Biochemist: The target is CIC11C00000002509 from [Candida] intermedia, possibly just one domain of it.

Target sequence: MDAASVRVNSTTLREFAGRIVRVVGKVESFDGASELARLNAGGPVDVLVPPGSHLEEGKIYEIIGKASVSDFKINAYSMLEVSDNTNLDVANKLATYVQKVPELFYST

Starting nanobody, numbered sequentially: QVQLQESGGGLVQAGGSLRLSCAASGTSDSFMWMGWYRQAPGKERELVAGIYLGGNANYADSVKSRFTISRDNAKNTVYLQMNSLKPEDTAVYYCAARDLDRPGYTYWGQGTQVTVSS

The predicted pose of the binder on its target:
């Protein structure tokens, strides 16, 4: 478990710029020349991958990385393909609910 | 300031082996990605191998099964074991690294010459 990561989606990502974030999304496009992937995680999320990496279009990944403060792209260091049966609606709602009731998801 | 220093290059006969090392100094942080590029005269620099902080590695097709990349995160050092070397592997090999705080920015070493004679 990455104790520093915050679960986000497209609509909550901006609030966690500069943080290590975790997002689950389906790859809509990947451009190896620019090292950029576009995922759908309740909307578009851009992910920068290390050189030589490849994300398959249509597959679902869990991405962990640092959210850029300047353009909100995720500079990824972990990319795990997850089951095609993963419920993206539930994952997106969970990321949203973490922001609305943070005391339920973070001990304070 | 971050500096990357390659070592282990040299002249070797075809079929031989070399092990390249690259040590990072000027930072206490581990890099999210470290890797090796090479550039032969008259050719574009190409990625040879890369390794994530978590240990996953990728390789160019031309070196797959012959080269192995590894890293020692405590020493901020990356290694490239090159086996079954061919004359077409002759190039200057450059160490590269990326950190979490400078997206898109690559730190580069000065390069080390590898020459494979037939």
């Amino acid at each position: 478990m990455d104790a520093a990561s915050v679960r986000v989606n497209s609509t909550t990502l901006r609030e966690f710029a500069g943080r290590i974030v975790r997002v689950v999304g389906k790859v809509e496009s990947f451009d190896g020349a620019s090292e950029l992937a576009r995922l759908n995680a309740g909307g578009p999320v851009d992910v920068l991958v290390p050189p030589g990496s490849h994300l398959e279009e249509g597959k679902i990944y869990e991405i962990i990385g640092k959210a850029s403060v300047s353009d909100f792209k995720i500079n990824a260091y972990s990319m795990l393909e997850v089951s095609d049966n993963t419920n993206l609606d539930v994952a997106n709602k969970l990321a949203t609910y973490v922001q609305k009731v943070p005391e339920l998801f973070y001990s304070t | 300031q971050v500096q990357l220093q390659e070592s282990g290059g040299g002249l070797v006969q075809a079929g031989g082996s070399l092990r390249l090392s690259c040590a990072a100094s000027g930072t206490s942080d581990s890099f999210m990605w470290m890797g090796w590029y090479r550039q032969a005269p008259g050719k574009e620099r190409e990625l040879v191998a890369g390794i994530y902080l978590g240990g996953n590695a990728n390789y160019a097709d031309s070196v797959k099964s012959r080269f192995t990349i590894s890293r020692d995160n405590a020493k901020n050092t990356v290694y490239l074991q090159m086996n079954s070397l061919k004359p077409e592997d002759t190039a200057v090999y450059y160490c590269a690294a990326r950190d979490l705080d400078r997206p898109g920015y690559t730190y580069w070493g000065q390069g080390t010459q590898v020459t494979v004679s037939s």

Structural biologist: All structures and binding effects here are computed from modelled interfaces, not measured.

Biochemist: The first trial changes the binder's tryptophan 33 to valine, arginine 98 to valine, leucine 100 to tryptophan and aspartate 101 to glutamate. Is predicted binding tighter or looser?

Structural biologist: Looser. Neither design has a reliable modelled placement, so contacts cannot explain why. The starting design remains the current lead.

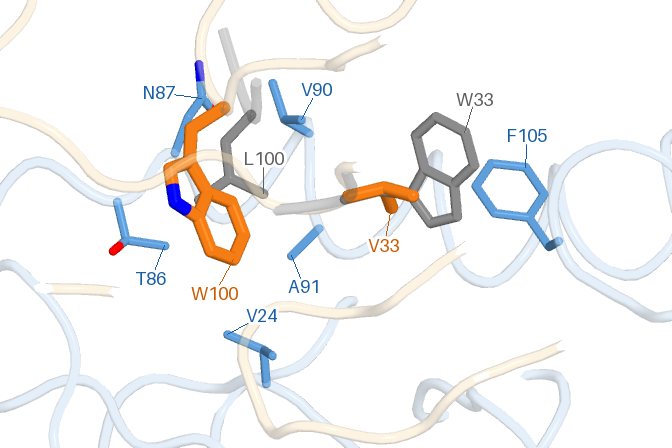
Leucine 100 to tryptophan and tryptophan 33 to valine, with the old binder laid onto the new pose near target Val24, Thr86 and Phe105 (old side chains gray, new orange, target blue). The close-ups each come from a single predicted structure, whose polar contacts are dashed; a bond that most other predictions lack is treated as absent in the text.

Biochemist: Does aspartate 99 to serine make a weaker or stronger partner?

Structural biologist: Weaker, by prediction. CDR3 loses a negative charge, but there is still no dependable pose to interpret.

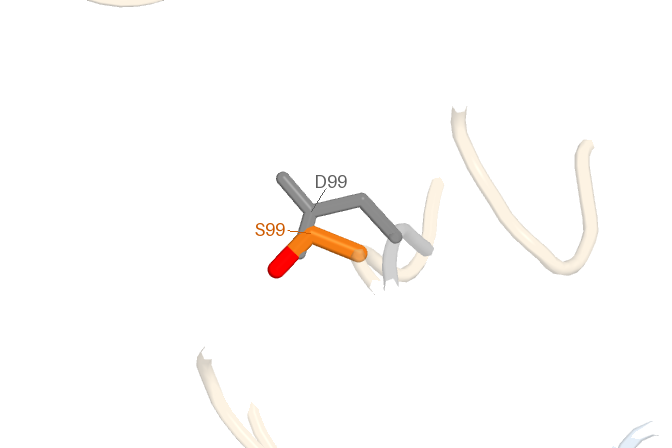
Aspartate 99 to serine, with no target residue close enough to draw.

Biochemist: Does tryptophan 33 to leucine alone at least match the current lead?

Structural biologist: No, it is predicted to fall short. CDR1 loses a broad aromatic ring, with the docking uncertain before and after.

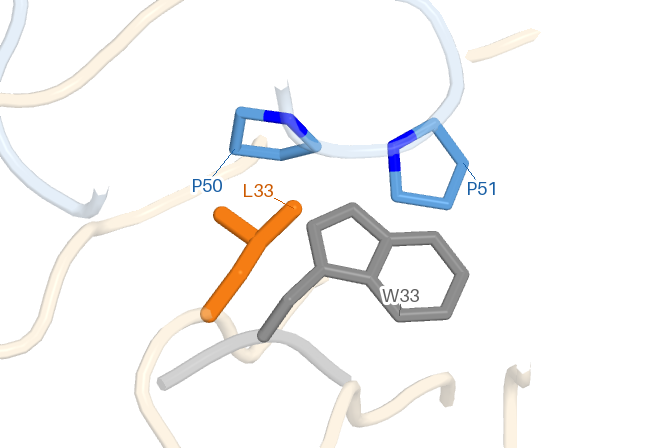
Tryptophan 33 to leucine, beside target Pro50 and Pro51.

Biochemist: Would glycine 54 to aspartate with asparagine 58 to phenylalanine help engagement?

Structural biologist: Yes, it should help, and a credible pose emerges. In CDR2, Phe58 rests against target Gly52, while Asp54 grazes target Tyr77 and Ser78. Glycine leaves backbone exposed for a flat ring to cover, though neither mutation can be credited alone. Both carry forward.

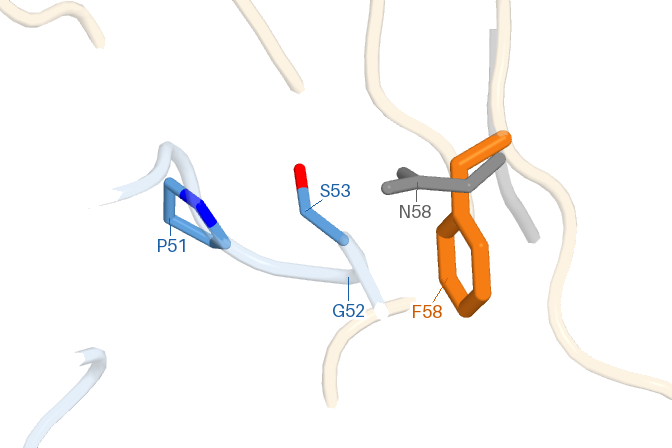
Asparagine 58 to phenylalanine, near target Pro51, Gly52 and Ser53.

Biochemist: Does aspartate 101 to phenylalanine bind more tightly or more loosely?

Structural biologist: Far more loosely, the prediction says. The binder's Asp101 forms a salt bridge with target Lys66. A neutral ring cannot replace that charge pairing, which may be why the pose becomes unreliable.

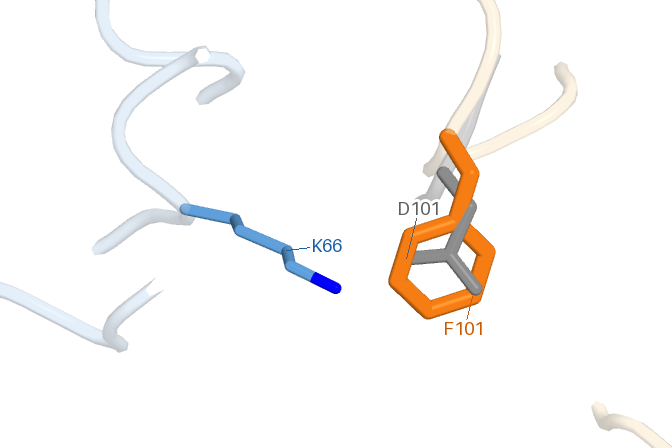
Aspartate 101 to phenylalanine, laid onto the earlier pose beside target Lys66.

Biochemist: Is the methionine 32 to phenylalanine variant weaker or stronger?

Structural biologist: Much weaker, as modelled. Met32 in CDR1 lies against target Pro50, Asn75 and Tyr77, and the variant has no trustworthy placement. A rigid ring probably crowds a space that flexible methionine can adapt to.

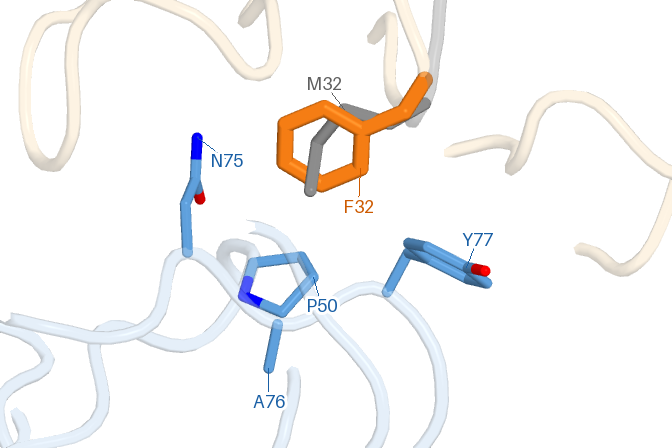
Methionine 32 to phenylalanine, among target Pro50, Asn75 and Tyr77.

Biochemist: Take tyrosine 52 to lysine, leucine 53 to valine, leucine 100 to tryptophan and aspartate 101 to glycine. Does that hold level with the current lead?

Structural biologist: No, it is expected to bind less well, and its pose is uncertain. In the current lead, Tyr52 touches target Pro50 and Met79 and hydrogen-bonds to Ser53, while Leu100 lies against target Lys66 and Tyr77. Leu53 has no consistent partner. Losing the Asp101 salt bridge is a plausible cause, but not an isolated one.

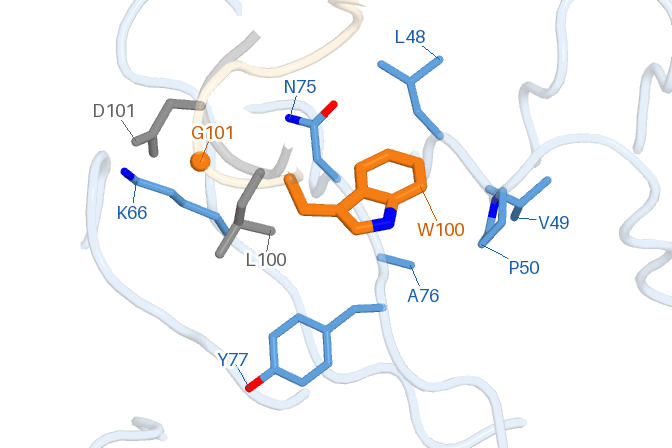
Leucine 100 to tryptophan and aspartate 101 to glycine, near target Lys66, Asn75 and Tyr77.

Biochemist: Would tyrosine 52 to methionine alone help?

Structural biologist: Yes, it is predicted to help, and it is kept. Met52 gives up the hydrogen bond to target Ser53, but retains Pro50 and Met79 and adds Tyr77. The binder's Leu53 now meets target Tyr77 too, and Asp54 hydrogen-bonds to target Ser78. A slimmer, nonpolar chain seems to let CDR2 settle against this strand.

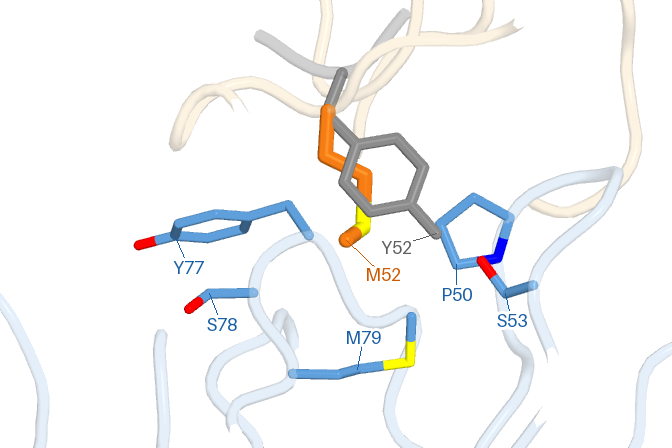
Tyrosine 52 to methionine, near target Pro50, Tyr77 and Met79.

Biochemist: What about leucine 53 to tyrosine, phenylalanine 58 to leucine, arginine 98 to tyrosine and aspartate 101 to asparagine: tighter or looser?

Structural biologist: Much looser in the prediction, with no dependable pose. The binder loses the charges behind its salt bridges, Arg98 to target Glu35 and Asp101 to target Lys66. That could account for it, although the residues touching target Tyr77 and Gly52 change too.

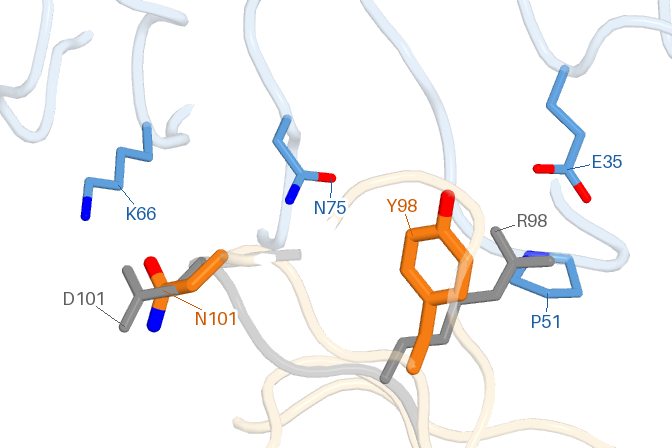
Arginine 98 to tyrosine and aspartate 101 to asparagine, laid onto the earlier pose near target Glu35 and Lys66.

Biochemist: Does methionine 32 to serine give a weaker or stronger partner?

Structural biologist: A stronger one, by prediction, and it becomes the current lead. Ser32 lets go of target Pro50 but still touches Tyr77. The binder's Asp54 gains a backbone-to-backbone hydrogen bond with Tyr77, and Asp101 nestles against target Lys66. Together with the phenylalanine result, this suggests that a small residue here lets the loops approach more closely.

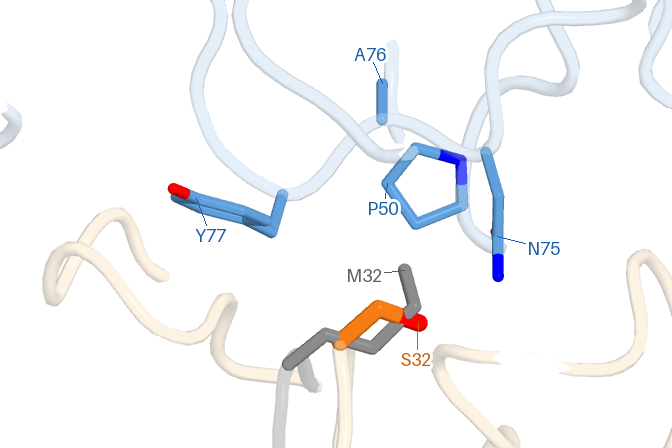
Methionine 32 to serine, among target Pro50, Asn75 and Tyr77.

Biochemist: Is leucine 53 to isoleucine at least as good?

Structural biologist: No, it is predicted to fall short. Ile53 still touches target Tyr77, but binder Asp54 and Asn56 lose their hydrogen bonds to the backbone of target Tyr77 and Met79, and binder Pro103 leaves target Asn75. Branching next to the backbone may shift the loop.

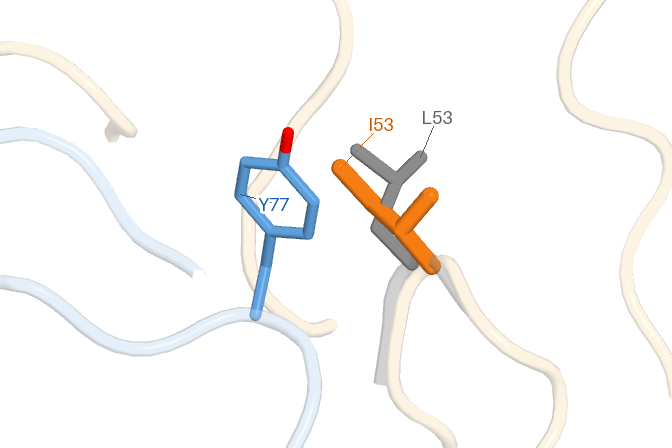
Leucine 53 to isoleucine, beside target Tyr77.

Biochemist: Would leucine 53 to valine, aspartate 54 to asparagine, asparagine 56 to aspartate and phenylalanine 58 to tyrosine help?

Structural biologist: No, they should hinder engagement. Val53, Asn54 and Tyr58 keep their contacts with target Tyr77, Ser78 and Gly52, respectively, but the hydrogen bonds to the Tyr77 and Met79 backbone disappear again. Valine branches like isoleucine, so the cause may be shared, though this trial cannot separate it.

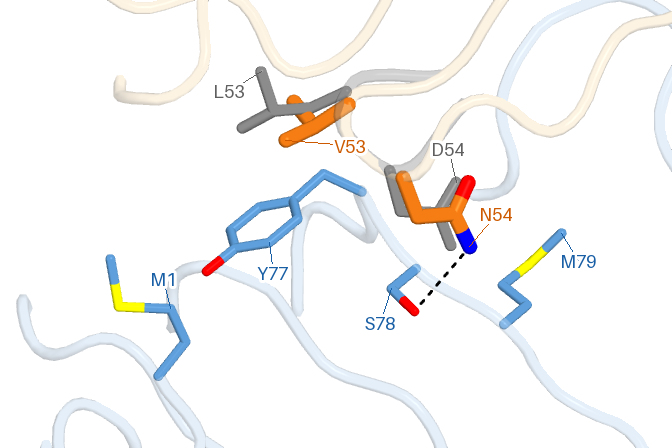
Aspartate 54 to asparagine and leucine 53 to valine, near target Tyr77, Ser78 and Met79.

Biochemist: Is binding tighter or looser with tryptophan 33 to tyrosine and leucine 100 to phenylalanine?

Structural biologist: Far looser, as computed. Tyr33 still covers target Pro50 and Pro51, but lacks tryptophan's hydrogen bond to the Pro51 backbone. Phe100 reaches target Ile20 yet loses its backbone hydrogen bond to Asn75. Binder Leu47 and Phe58 also slip off target Pro51 and Gly52. Despite some new contacts, the binder seems to sit less well, and either mutation could be responsible.

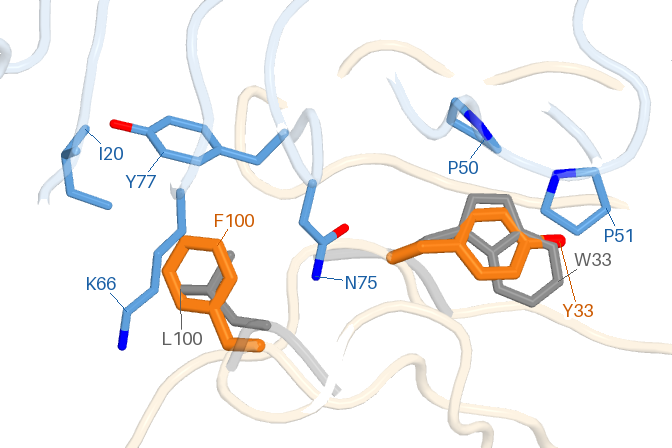
Leucine 100 to phenylalanine and tryptophan 33 to tyrosine, near target Ile20, Pro50, Pro51 and Tyr77.

Biochemist: Take aspartate 54 to glycine, asparagine 56 to aspartate, alanine 57 to threonine and proline 103 to glutamine. Weaker or stronger?

Structural biologist: Stronger, the prediction says, and all are kept. Gln103 trades proline's contact with target Asn75 for a hydrogen bond to Ser70. Binder Ser32 now hydrogen-bonds to Asn75, while Arg98 meets target Leu48 and bonds to the Val49 backbone. Gly54 loses target Ser78 but retains the Tyr77 backbone bond, which needs no side chain.

Asp56 only brushes target Met79, and Thr57 has no regular partner. Binder Trp33 loses its hydrogen bond, and Met52 leaves target Ser78 and Met79. The gains apparently outweigh these losses, but no single mutation can take the credit.

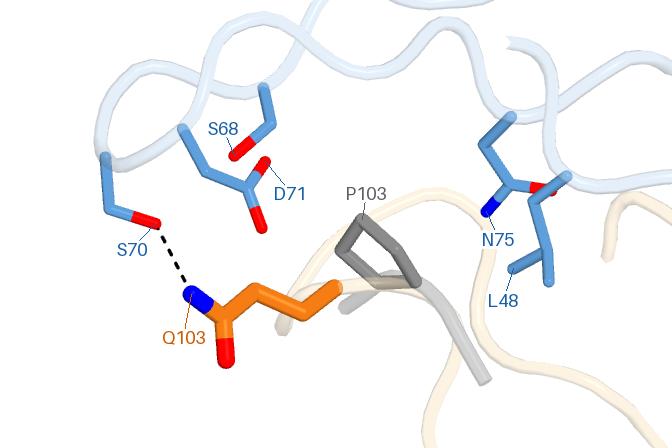
Proline 103 to glutamine, near target Leu48, Ser70 and Asn75.

Biochemist: Does serine 32 to leucine with leucine 100 to tyrosine match the current lead?

Structural biologist: No, it is predicted to fall far short. Leu32 touches target Tyr77 but cannot make serine's hydrogen bond to Asn75. Tyr100 touches Asn75, but loses the backbone bond to it and the contacts with target Lys66 and Tyr77. Binder Gly54 and Arg98 lose their bonds to the target backbone too. Added bulk at either position may prop the interface open.

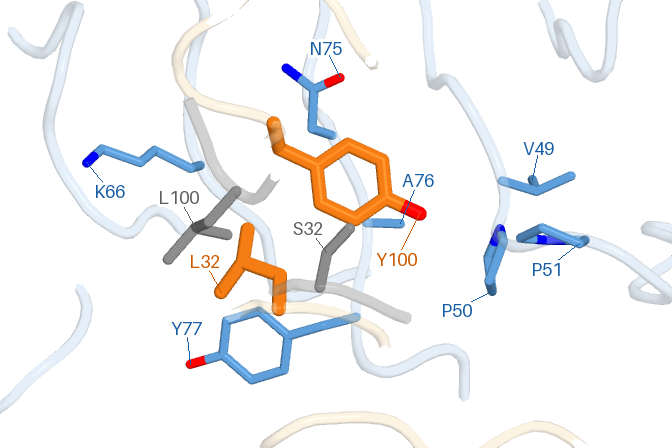
Leucine 100 to tyrosine and serine 32 to leucine, near target Lys66, Asn75 and Tyr77.

Biochemist: Would aspartate 101 to arginine help engagement?

Structural biologist: No, it should hinder it greatly. The salt bridge gives way to a positive charge beside target Lys66. Repulsion probably disturbs CDR3, since Arg98 loses target Leu48 and Val49, and Gln103 loses target Ser70.

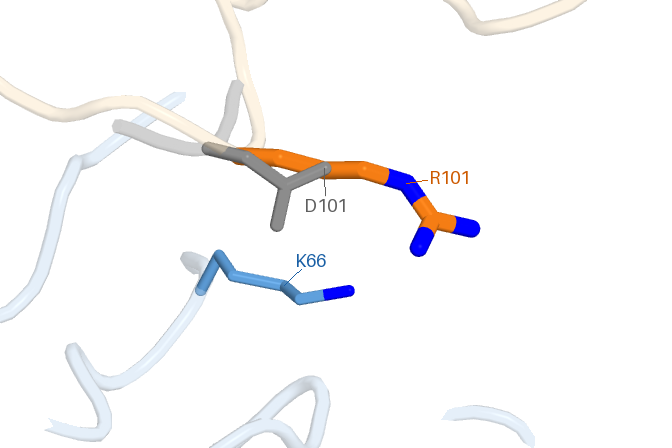
Aspartate 101 to arginine, beside target Lys66.

Biochemist: And aspartate 56 to phenylalanine with aspartate 101 to leucine: tighter or looser?

Structural biologist: Much looser, as modelled. Phe56 makes fuller contact with target Met79, and Leu101 still touches target Lys66, but the salt bridge is gone, as is binder Ser32's bond to target Asn75. Given the single mutations at 101, the missing charge is the likelier cause.

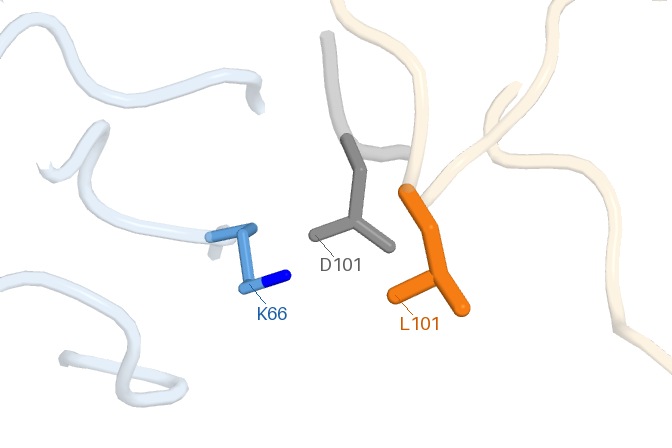
Aspartate 101 to leucine, beside target Lys66.

Biochemist: Do phenylalanine 58 to leucine and leucine 100 to phenylalanine make a weaker or stronger partner?

Structural biologist: A far weaker one is predicted, and the contacts do not explain it. Leu58 still touches target Gly52, while Phe100 keeps target Lys66, Tyr77 and the Asn75 backbone bond. Every aromatic tried at 100 has fared worse, but always alongside other mutations.

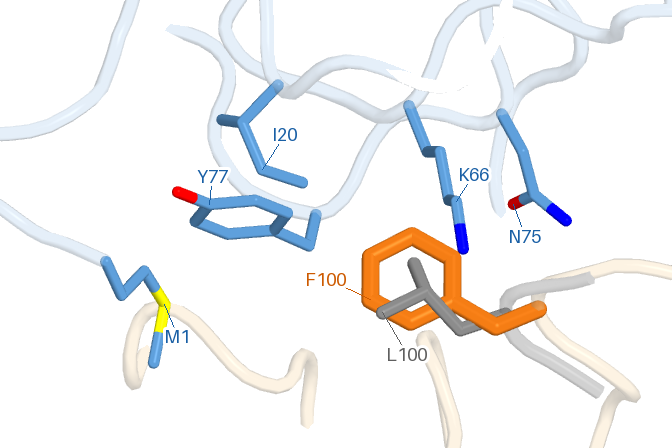
Leucine 100 to phenylalanine, near target Ile20, Lys66, Asn75 and Tyr77.

Biochemist: Is glycine 104 to serine at least as good as the current lead?

Structural biologist: No, it is predicted to fall short. Gly104 skims target Leu48 and Asn75, whereas serine makes no lasting contact. Neighbouring Gln103 swaps its hydrogen bond to target Ser70 for contact with Leu48. Glycine's flexibility may help position this part of CDR3.

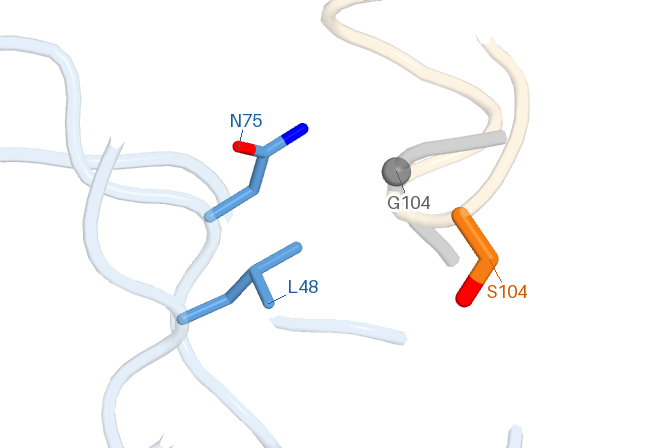
Glycine 104 to serine, near target Leu48 and Asn75.

Biochemist: Which design is best overall?

Structural biologist: The current lead, predicted to bind far better than the start, with a confidently modelled interface. It carries Ser32, Met52, Asp56, Thr57, Phe58 and Gln103, with position 54 back to glycine.

Final sequence: QVQLQESGGGLVQAGGSLRLSCAASGTSDSFSWMGWYRQAPGKERELVAGIMLGGDTFYADSVKSRFTISRDNAKNTVYLQMNSLKPEDTAVYYCAARDLDRQGYTYWGQGTQVTVSS

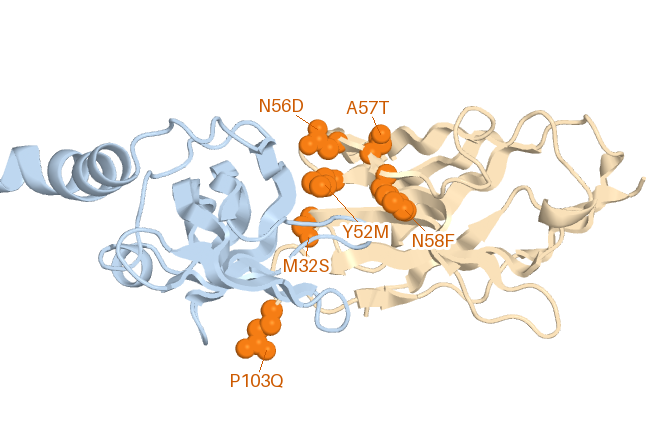
The final complex, with the target pale blue, the binder pale orange and side chains that differ from the start as orange spheres.

Biochemist: What does this target want from a binder?

Structural biologist: The predictions favor complementary charges in CDR3: Asp101 against target Lys66, the best-supported requirement, and Arg98 against target Glu35. They favor a small, polar Ser32 beside target Asn75, which also bonds to the binder's backbone at 99 and 100.

Nonpolar Met52, Leu53 and Leu100 gather around target Tyr77, and Gly54 pairs with its backbone. Trp33, framework Leu47 and Phe58 cover the target's loop from Pro50 to Gly52. Polar Gln103 reaches target Ser70, with flexible Gly104 alongside.

The predictions argue against a neutral or positive residue at 101, bulk at 32, branching next to the backbone at 53 and replacing Gly104. Less certainly, they disfavor aromatics at 100 and smaller side chains at 33.